# Side-chain replacements in an antibody Fv designed against CpcT

The starting design is a 226-residue antibody Fv with no reliably predicted position on its target, the chromophore lyase CpcT/CpeT of Paulinella chromatophora. Every structure and binding outcome described here is computed rather than measured.

Target sequence: MSASLSQLVHQLSARFNNQQQAFDNPPLYAHIVVNCRPLVHLLPGSLLIEQSYAMDPLKPYRIRVLRAQTRDEKLIIFSYSLSDEQKYWGSVYEPERMLKIEEKDLQAIEGCNYIVRKKNSNFIGEVEPGCRCLVDRKGVTTYIVSKFELTNKGEMRTLDRGHNPVTHEQLWGSLGGVFEFNRTTDFSKEIPYDWIEEWKK

Starting design: VH: QVQLVQSGSELKKPGASVKVSCKASGYTFTSYDMNWVRQAPGQGLEWMGWINPNSGNTTYAQGFTGRFVFSLDTSVSTAYLQISSLKAEDTAVYYCAREFWSGYEDFDYWGQGTLVTVSS VL: DIQLTQSPSFLSASVGDRVTITCRASQGIDYYLAWYQQKPGKAPKLLIYDASTLQSGVPSRFSGSGSGTEFTLTISSLQPEDFATYYCQQYNNWPTFGGGTKVEIK

A model of the two together, with the target as the first chain:
Amino acid sequence: MSASLSQLVHQLSARFNNQQQAFDNPPLYAHIVVNCRPLVHLLPGSLLIEQSYAMDPLKPYRIRVLRAQTRDEKLIIFSYSLSDEQKYWGSVYEPERMLKIEEKDLQAIEGCNYIVRKKNSNFIGEVEPGCRCLVDRKGVTTYIVSKFELTNKGEMRTLDRGHNPVTHEQLWGSLGGVFEFNRTTDFSKEIPYDWIEEWKK
Amino acid sequence: QVQLVQSGSELKKPGASVKVSCKASGYTFTSYDMNWVRQAPGQGLEWMGWINPNSGNTTYAQGFTGRFVFSLDTSVSTAYLQISSLKAEDTAVYYCAREFWSGYEDFDYWGQGTLVTVSS
Amino acid sequence: DIQLTQSPSFLSASVGDRVTITCRASQGIDYYLAWYQQKPGKAPKLLIYDASTLQSGVPSRFSGSGSGTEFTLTISSLQPEDFATYYCQQYNNWPTFGGGTKVEIK
């Protein structure tokens, strides 16, 4: 289990880009950049994630802190929001600004953790069951169904959908669209050795 | 508006072959594994296996490793099930069903089913 | 292979009744369980996945619970359109289906 946790954090620690998909399929897929980078001064497994349109890399539409851990023999990615998100936009490109994020700035997002399992050298994750990961979109509250697959070759596939919490009707997200990302920058060398040693205990 | 539309029912004699088609629309065909599920008359559901539309790789459940062949034509977003050397016990409804990928075999969309009847 | 045992195999109920169907796995499957509804001559319809998550478009009178080896599907107030056969299916490993539960009108 500790080897899988280390591998998960290594494979997450990257910049991902769906450029091939976006250029081959206009206007079906937006061109997205996902940066996921270790927060080396925080608790082990902490990553800053920024998701942005490629034309606006410094204005992410989503910024979160993730914390990958083993809990009860399961791999779990805990999700945290930042108190004052806009202050930290673009920090994933500026390590000195990343160091200013503190544990007190993190607020756990109830119901939005990812349950991860390893299958055939790939990591497969989904938002925990219970329909409790709520997000407001265009004035309507939805719960998120979210899935990802992460290969040992640096590929990442994602699916996100929003549903009505009462009727369970899908209100946004594609039924047929899966975002397909390739690894474009490797941040895994930034993972502190102390984290790896902690996971062995 | 995800749809899986299967070919029509077939009446065959023992020893013949049949090829069932499953045409997908409303999603990226290569992003989801295609599964085949059998249901004999009055019986429950039986998973037959899957094909990965991106790689062409197949997995067959035990009992389906001989006369049953999955294939596809990605240019028309269509999966196929071919059954050779048909036997009376192959009489069943055959469904195609979609999954996200090999780690999530909850089947969110199904074809309408194709009845294959094998009789003398 | 992971075997799923559904109970009961048959159930007779009236409109408005609360119906509970159980599915027991031969080994732990965490929460990787789906429920399907199938009406005669129709394809199965996904109702619930990951044990408790309701599929889009499914009425809220359907609910699922359980983890590990014991799972339940509940219909809080049976409607005329709910008379069907219900199947559980696990996907912790190679998919297997339960034997089905036929819900008939009393």
């Amino acid at each position: 289990m500790s080897a899988s946790l280390s591998q998960l954090v290594h494979q997450l620690s990257a910049r991902f880009n769906n450029q091939q998909q976006a250029f081959d399929n206009p206007p079906l897929y937006a061109h997205i950049v996902v940066n996921c980078r270790p927060l080396v001064h925080l608790l082990p497994g902490s990553l800053l994630i920024e998701q942005s349109y490629a034309m606006d890399p410094l204005k992410p539409y989503r910024i979160r802190v993730l914390r990958a851990q083993t809990r009860d023999e399961k791999l779990i990615i805990f999700s945290y929001s930042l108190s004052d998100e806009q202050k930290y936009w673009g920090s994933v490109y500026e390590p000195e600004r990343m160091l200013k994020i503190e544990e007190k700035d993190l607020q756990a997002i109830e119901g939005c953790n990812y349950i991860v399992r390893k299958k055939n050298s790939n990591f497969i994750g989904e938002v925990e069951p219970g329909c409790r990961c709520l997000v407001d979109r265009k004035g309507v509250t939805t719960y998120i169904v979210s899935k990802f697959e992460l290969t040992n070759k640096g590929e990442m596939r994602t699916l996100d959908r929003g549903h009505n919490p009462v009727t369970h009707e899908q209100l946004w997200g594609s039924l047929g669209g899966v975002f397909e990302f390739n690894r474009t920058t490797d941040f895994s060398k930034e993972i502190p050795y102390d984290w790896i040693e902690e996971w062995k205990k | 508006q995800v749809q899986l539309v299967q070919s029509g029912s077939e009446l065959k004699k023992p020893g013949a072959s049949v090829k069932v088609s499953c045409k997908a629309s409303g999603y990226t065909f290569t992003s989801y594994d295609m599964n085949w599920v059998r249901q004999a008359p009055g019986q429950g559901l039986e998973w037959m296996g899957w094909i990965n539309p991106n790689s062409g790789n197949t997995t067959y459940a035990q009992g389906f490793t001989g006369r049953f062949v999955f294939s596809l034509d990605t240019s028309v977003s269509t999966a196929y099930l071919q059954i050779s050397s048909l036997k009376a016990e192959d009489t069943a409804v055959y469904y195609c069903a979609r999954e996200f990928w090999s780690g999530y075999e909850d089947f969110d969309y199904w074809g309408q089913g194709t009845l294959v009847t094998v009789s003398s | 292979d992971i075997q799923l045992t559904q109970s009961p195999s048959f159930l007779s109920a009236s409109v408005g009744d609360r119906v509970t169907i159980t599915c027991r796995a031969s080994q732990g499957i965490d929460y990787y369980l789906a429920w399907y509804q199938q009406k005669p001559g129709k394809a199965p319809k996904l109702l619930i996945y990951d044990a408790s998550t309701l599929q889009s478009g499914v009425p809220s009178r359907f609910s699922g619970s359980g983890s590990g080896t014991e799972f339940t599907l509940t219909i809080s107030s049976l409607q005329p359109e709910d008379f069907a056969t219900y199947y559980c299916q696990q996907y912790n490993n190679w998919p297997t289906f339960g034997g089905g539960t036929k819900v008939e009108i009393k």

Numbering is sequential along each chain. Binder residues are marked heavy-chain or light-chain, and each step is made from, and compared with, the best design so far.

1. The predictions for light-chain D30S, Y31S and D50A indicate no real difference in affinity. Removing two negative charges and an aromatic ring from CDR-L1 and CDR-L2 leaves the Fv as poorly placed as before, and the starting design stays.

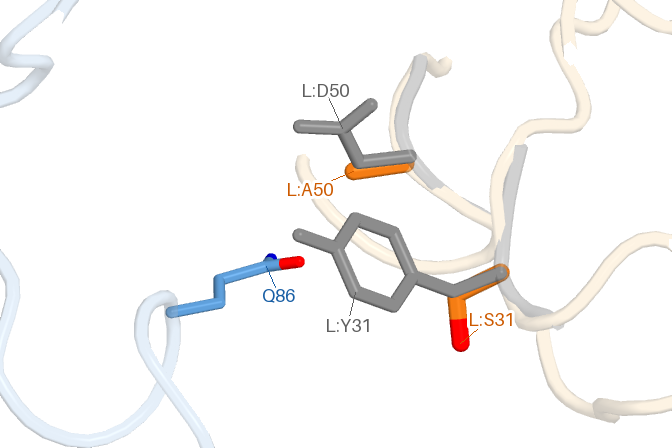
Light-chain Y31S and D50A near target Gln86, with the old binder laid onto the new pose, old side chains gray, new ones orange and target residues blue. The close-ups each come from a single predicted structure, whose polar contacts are dashed; the discussion ignores those that don't recur across predictions.

2. As a result of heavy-chain Y27F, S102D, G103D and Y104M, predicted affinity holds at the same poor level. CDR-H1 loses a hydroxyl, while CDR-H3 gains two acids and loses a ring. No dependable pose emerges, and the replacements are dropped.

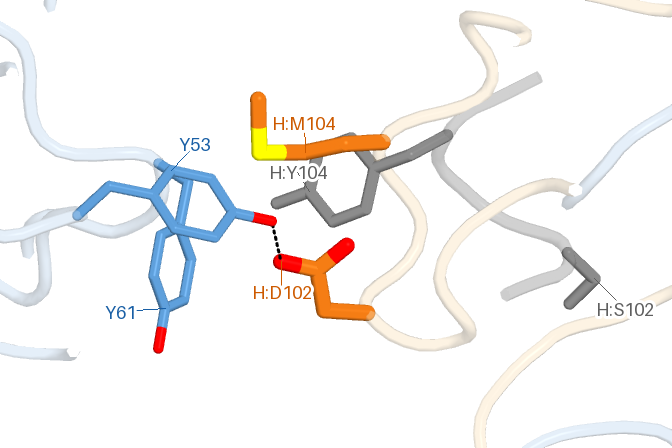
Heavy-chain Y104M and S102D near target Tyr53 and Tyr61, with the old binder laid onto the new pose.

3. For the variant with heavy-chain S31Y and D106W and light-chain Y32E and L54T, computed affinity remains equally poor. Redistributing aromatic and acidic groups across four loops leaves the placement unresolved, and nothing is kept.

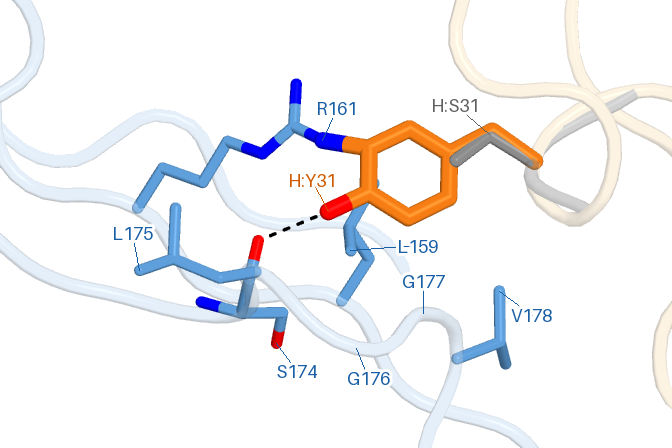
Heavy-chain S31Y near target Leu159, Arg161 and Val178, with the old binder laid onto the new pose.

4. With heavy-chain N54R, S55T, N57D and G103D, predicted affinity is higher than that of the best design so far. The replacements add charges to CDR-H2 and CDR-H3, but the pose remains uncertain, so no contact explains the gain. All four are carried forward.

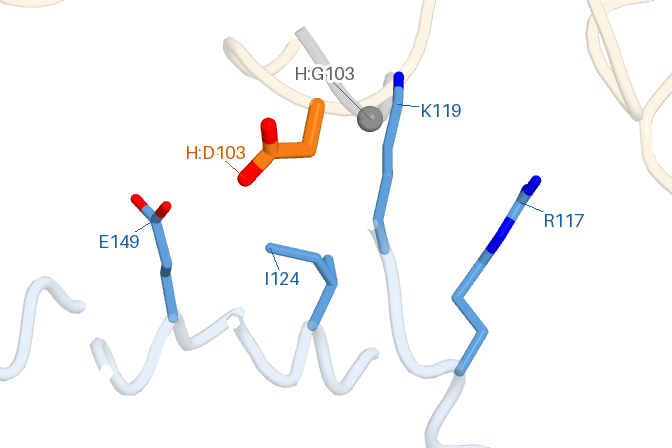
Heavy-chain G103D with target Arg117, Lys119, Ile124 and Glu149.

5. It would seem that heavy-chain Y104K with light-chain T53I and S56T leaves predicted affinity lower, though with some doubt. A CDR-H3 ring becomes a flexible cation and CDR-L2 grows more hydrophobic. Without a settled pose the cause is unclear, and the set is discarded.

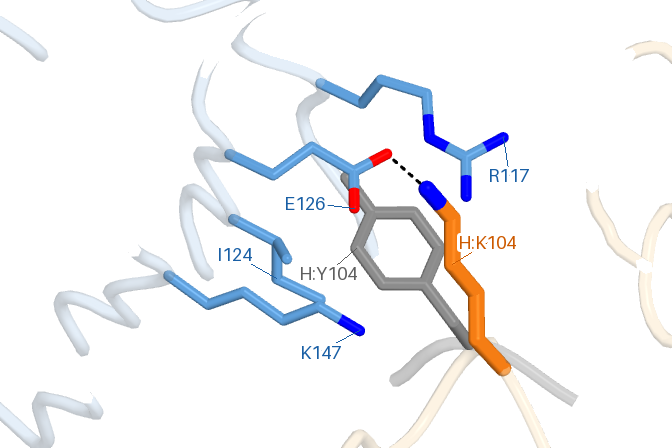
Heavy-chain Y104K with target Arg117, Ile124, Glu126 and Lys147.

6. The predictions for heavy-chain F100W, W101F and D103G indicate a large gain in affinity. The Fv now has a defined pose, with CDR-H3 against the target's strands. Heavy-chain Trp100 rests on target Lys147 and Arg161, while heavy-chain Phe101 covers target Lys147, Phe148, Glu149, Arg157, Thr158, Leu159 and Val178. This patch plausibly suits rings because lysine and arginine offer long hydrocarbon stems beside the hydrophobic residues. The restored heavy-chain Gly103 makes a backbone hydrogen bond to target Lys119. All three replacements are kept, although their contributions cannot be separated.

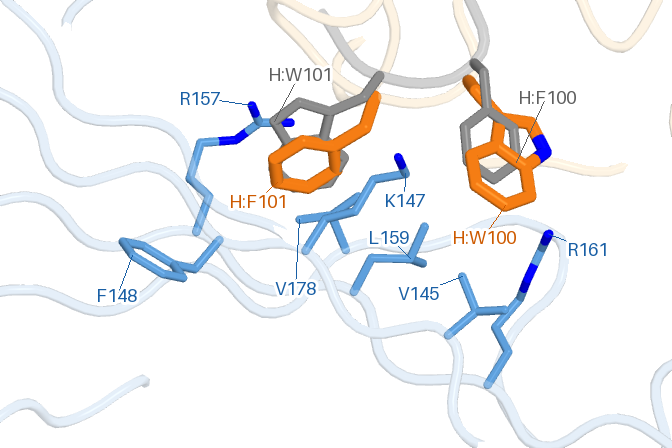
Heavy-chain W101F and F100W with target Lys147, Phe148, Arg157, Leu159 and Arg161.

7. As a result of light-chain D50Y and T53N, modelled affinity decreases. In CDR-L2, Asp50 lies near the like charge of target Glu126. Tyrosine instead hydrogen-bonds to that residue's backbone and lies against target Glu126, Glu128 and Pro129. However, light-chain Asn53 only grazes target Cys131, where threonine sits snugly. Despite two new salt bridges elsewhere, heavy-chain Thr28, Ser31 and Tyr32 in CDR-H1 lose their contacts with target Tyr29, Val178 and Gly176, which may outweigh the gains. The pair is dropped.

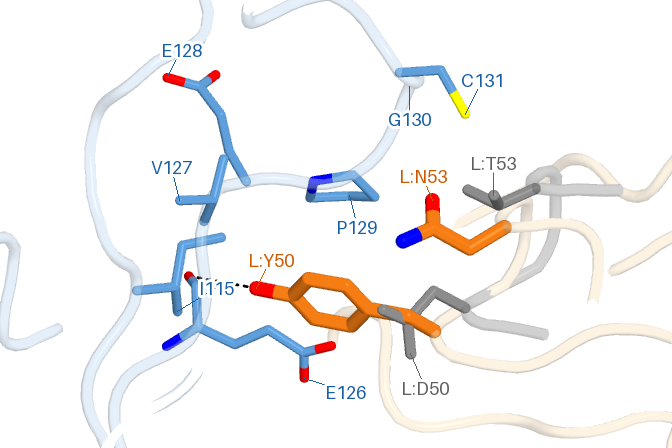
Light-chain D50Y and T53N with target Glu126, Glu128, Pro129 and Cys131.

8. For the light-chain D50H variant, predicted affinity declines sharply. Histidine replaces the repulsion with a hydrogen bond to target Glu126 and touches target Pro129. Yet light-chain Tyr31 loses its own bond to that glutamate, and heavy-chain Tyr32 and Tyr104 leave target Gly176 and Ile124, respectively. The local improvement apparently costs more elsewhere, and the aspartate stays.

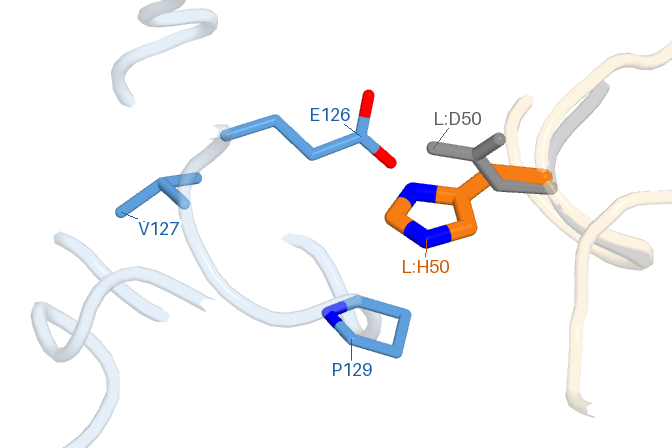
Light-chain D50H with target Glu126, Val127 and Pro129.

9. With heavy-chain S102T and light-chain D50Y, computed affinity is far lower than that of the best design so far. Heavy-chain Ser102 hydrogen-bonds to target Arg157, whereas the branched threonine merely brushes target Asn122, Ile124 and Glu149. The tyrosine meets target Glu126 and Pro129, and the salt-bridge gains and CDR-H1 losses of step 7 recur. Either replacement may contribute, and neither is kept.

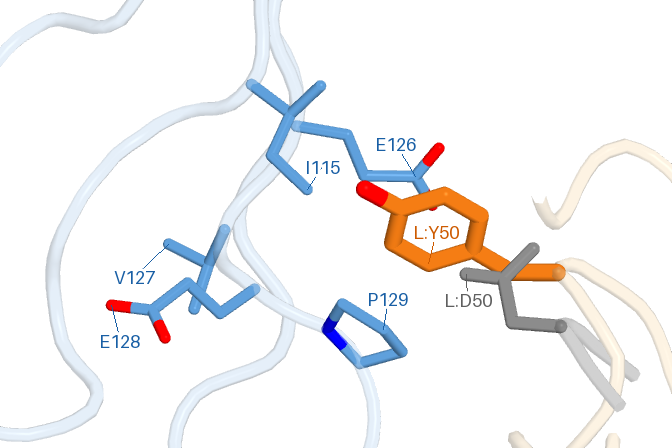
Light-chain D50Y with target Ile115, Glu126 and Pro129.

10. Light-chain D50Y with T53I would seem to leave predicted affinity much lower. The tyrosine again lies on target Glu126 and Pro129, while light-chain position 53 exchanges target Cys131 for Val145. The same three CDR-H1 contacts disappear, suggesting that a ring at light-chain position 50 disturbs how this design's heavy chain sits. Both replacements are discarded.

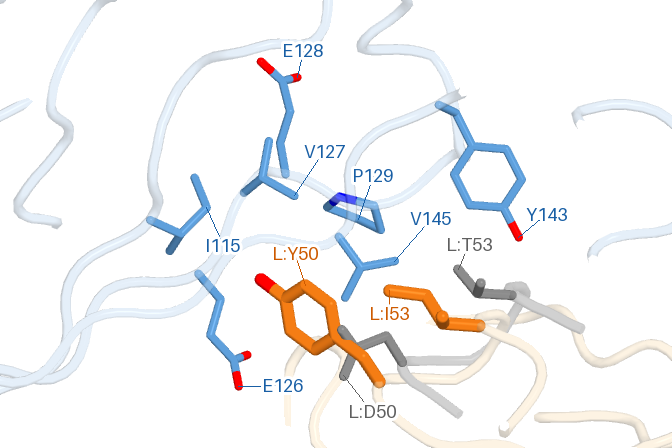
Light-chain D50Y and T53I with target Glu126, Pro129 and Val145.

11. The predictions for heavy-chain E99G, W100F, F101Y and D106E point to a gain in affinity. Heavy-chain Phe100 takes over much of the patch previously covered by its neighbor, contacting target Lys147, Phe148, Arg157, Leu159 and Val178, with a backbone hydrogen bond to Arg157. Heavy-chain Tyr101 lies on target Ile124, Lys147 and Glu149 and bonds to the backbone of target Gly125. Heavy-chain Glu106 forms a salt bridge with target Lys147, which the shorter aspartate presumably struggles to reach. Heavy-chain position 99 makes no stable contact in either form. All four replacements are carried forward.

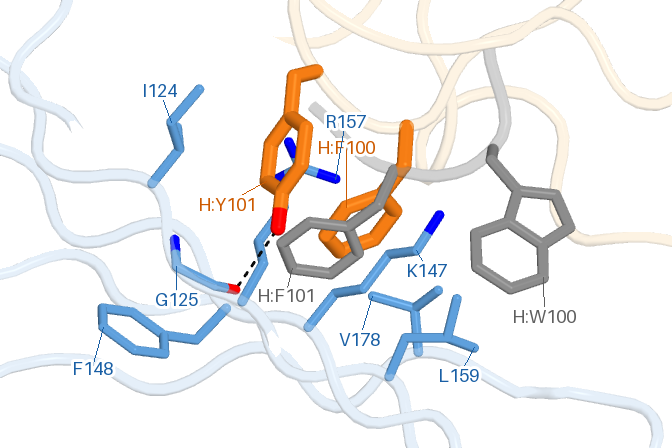
Heavy-chain F101Y and W100F with target Ile124, Gly125, Lys147 and Arg157, with the old binder laid onto the new pose.

12. As a result of heavy-chain G99E, F100W and E106D, modelled affinity decreases greatly. Heavy-chain Trp100 stays on the patch but loses target Val178 and the bond to target Arg157. Heavy-chain Asp106 scarcely reaches target Lys147, and heavy-chain Tyr101 loses its bond to target Gly125. This rejected variant retains only F101Y from step 11, so that replacement alone does not account for the earlier gain.

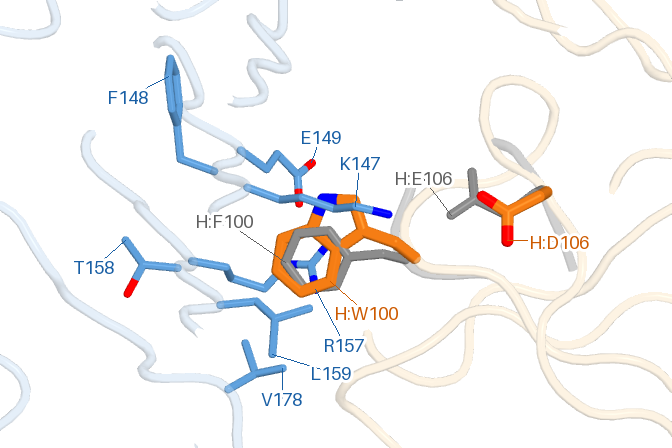
Heavy-chain F100W and E106D with target Lys147, Arg157, Leu159 and Val178.

13. For the heavy-chain E105Y variant, predicted affinity holds about steady. The glutamate's salt bridge to target Lys147 gives way to a ring lying across target Ile124, Glu126 and Lys147, with hydrogen bonds to Glu126 and the Gly125 backbone. Heavy-chain Val2 and Tyr32 gain contacts, but heavy-chain Tyr101 loses target Gly125 and Lys147, and heavy-chain Ser31 loses its bond to target Glu180. The changes appear to cancel, and the best design so far stands.

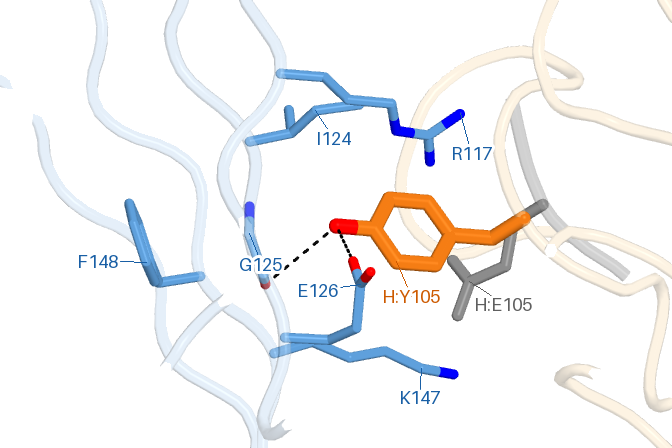
Heavy-chain E105Y with target Ile124, Gly125, Glu126 and Lys147.

14. Seemingly, heavy-chain S102A with light-chain D50Y gives about the same computed affinity as the best design so far. Neither serine nor alanine holds a target contact. The tyrosine lies against target Glu126, Glu128 and Pro129 and bonds to the Val127 backbone. Heavy-chain Tyr101 switches its hydrogen bonding to target Lys119 and Asn122, while heavy-chain Tyr104 leaves target Ile124. The effect of D50Y evidently depends on the surrounding sequence, and the pair is not kept.

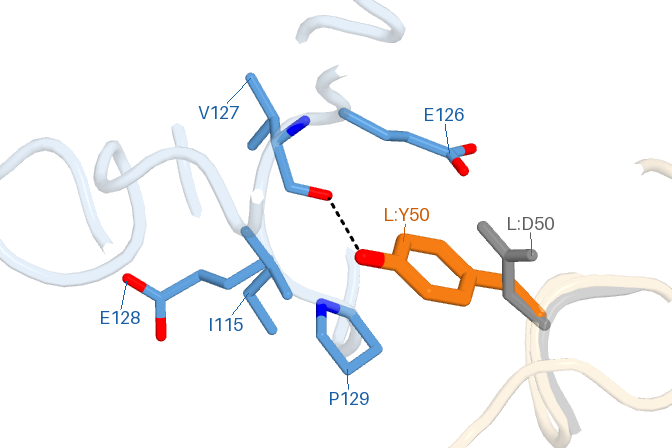
Light-chain D50Y with target Glu126, Val127, Glu128 and Pro129.

15. It would seem that heavy-chain G99H and Y101W with light-chain D50Y leave predicted affinity far lower. Heavy-chain Trp101 abandons target Ile124 and Gly125 for the patch around target Phe148 and Leu159, possibly competing with heavy-chain Phe100. The histidine finds no stable partner, and the light-chain tyrosine again meets target Glu126 and Pro129. The pose shifts, CDR-H1 loses contacts with target Tyr29 and Val178, and the set is dropped.

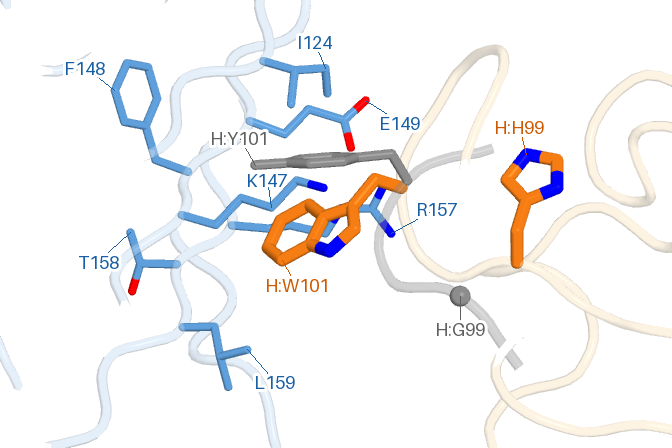
Heavy-chain Y101W and G99H with target Ile124, Lys147, Phe148 and Leu159.

16. The predictions for heavy-chain S102G and E105Y indicate a gain in affinity. Heavy-chain Tyr105 trades the salt bridge for the same contacts as in step 13, and heavy-chain Tyr101 now finds alternative partners in target Asn122 and the Lys119 backbone. Light-chain Tyr32 gains a hydrogen bond to target Glu126, which is no longer close to light-chain Asp50. Only S102G distinguishes this variant from step 13. Since glycine makes no lasting contact, it may help by letting the loop flex to accommodate both tyrosines. Both replacements are kept.

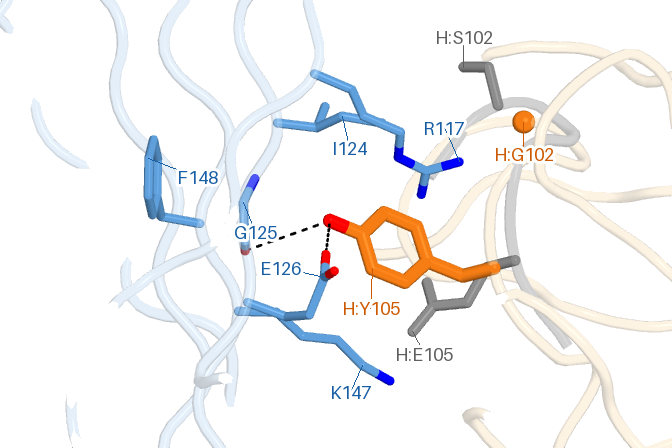
Heavy-chain E105Y and S102G with target Ile124, Gly125, Glu126 and Lys147.

17. As a result of heavy-chain F100W with light-chain D30W and L54E, modelled affinity decreases. Heavy-chain Trp100 keeps the phenylalanine's contacts and adds target Thr158. Light-chain Trp30 rests on target Lys74 and Ile115, where aspartate only skims the lysine, and light-chain position 54 stays against target His168. Light-chain Asn92 gains hydrogen bonds, but heavy-chain Thr28, Ser31 and Tyr101 lose theirs to target Tyr29, Glu180 and Lys119. These losses may outweigh the added packing, and the set is rejected.

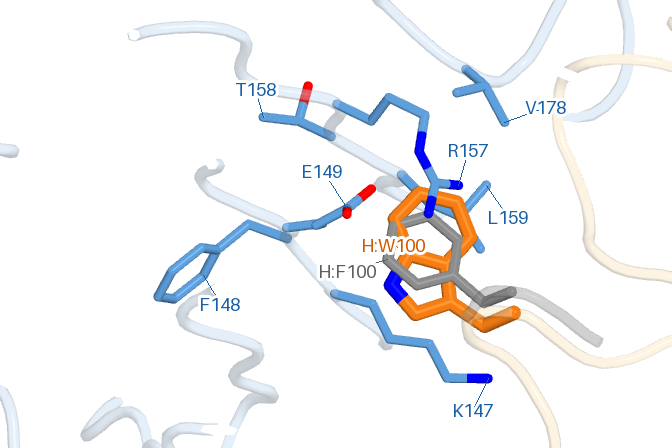
Heavy-chain F100W with target Lys147, Arg157, Thr158, Leu159 and Val178.

The best design overall is that of step 16, predicted to bind far better than the start. It carries heavy-chain N54R, S55T, N57D, E99G, W101Y, S102G, E105Y and D106E, with the light chain unchanged.

Final design: VH: QVQLVQSGSELKKPGASVKVSCKASGYTFTSYDMNWVRQAPGQGLEWMGWINPRTGDTTYAQGFTGRFVFSLDTSVSTAYLQISSLKAEDTAVYYCARGFYGGYYEFDYWGQGTLVTVSS VL: DIQLTQSPSFLSASVGDRVTITCRASQGIDYYLAWYQQKPGKAPKLLIYDASTLQSGVPSRFSGSGSGTEFTLTISSLQPEDFATYYCQQYNNWPTFGGGTKVEIK

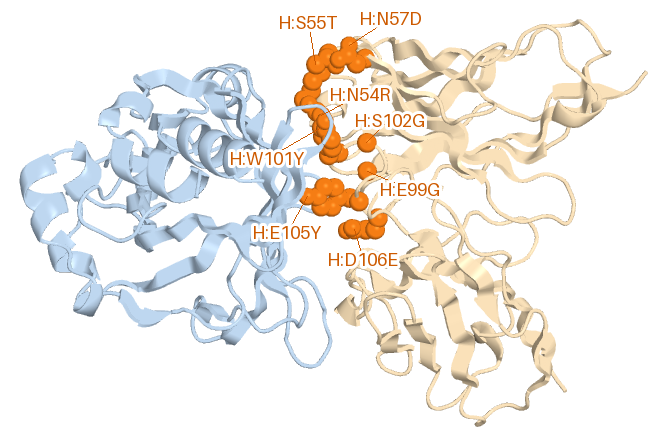
The final complex, with the target pale blue, the binder pale orange and side chains that differ from the start as orange spheres.

Against this target, the predictions favor an aromatic CDR-H3 laid across the strands. Heavy-chain Phe100 covers the patch around target Phe148, Leu159 and Val178, while heavy-chain Tyr101, Tyr104 and Tyr105 gather around target Ile124 and add hydrogen bonds. Glycine at heavy-chain position 102 appears to support this arrangement. Long charged side chains complement it, with heavy-chain Glu106 pairing with target Lys147 and heavy-chain Arg54 with target Glu149. On the flanks, small hydroxyl residues at heavy-chain positions 28 and 31 bond to target Tyr29 and Glu180, and light-chain Tyr31 and Tyr32 bond to target Glu126.

The predictions give no support to a ring at light-chain position 50, where variants are neutral at best. Once CDR-H3 sits as in step 11, they also disfavor the combinations that put tryptophan at heavy-chain position 100 or 101 or shorten heavy-chain Glu106. Most consistently, they disfavor added local packing that comes at the expense of the CDR-H1 bond to target Tyr29 and the contacts beside it.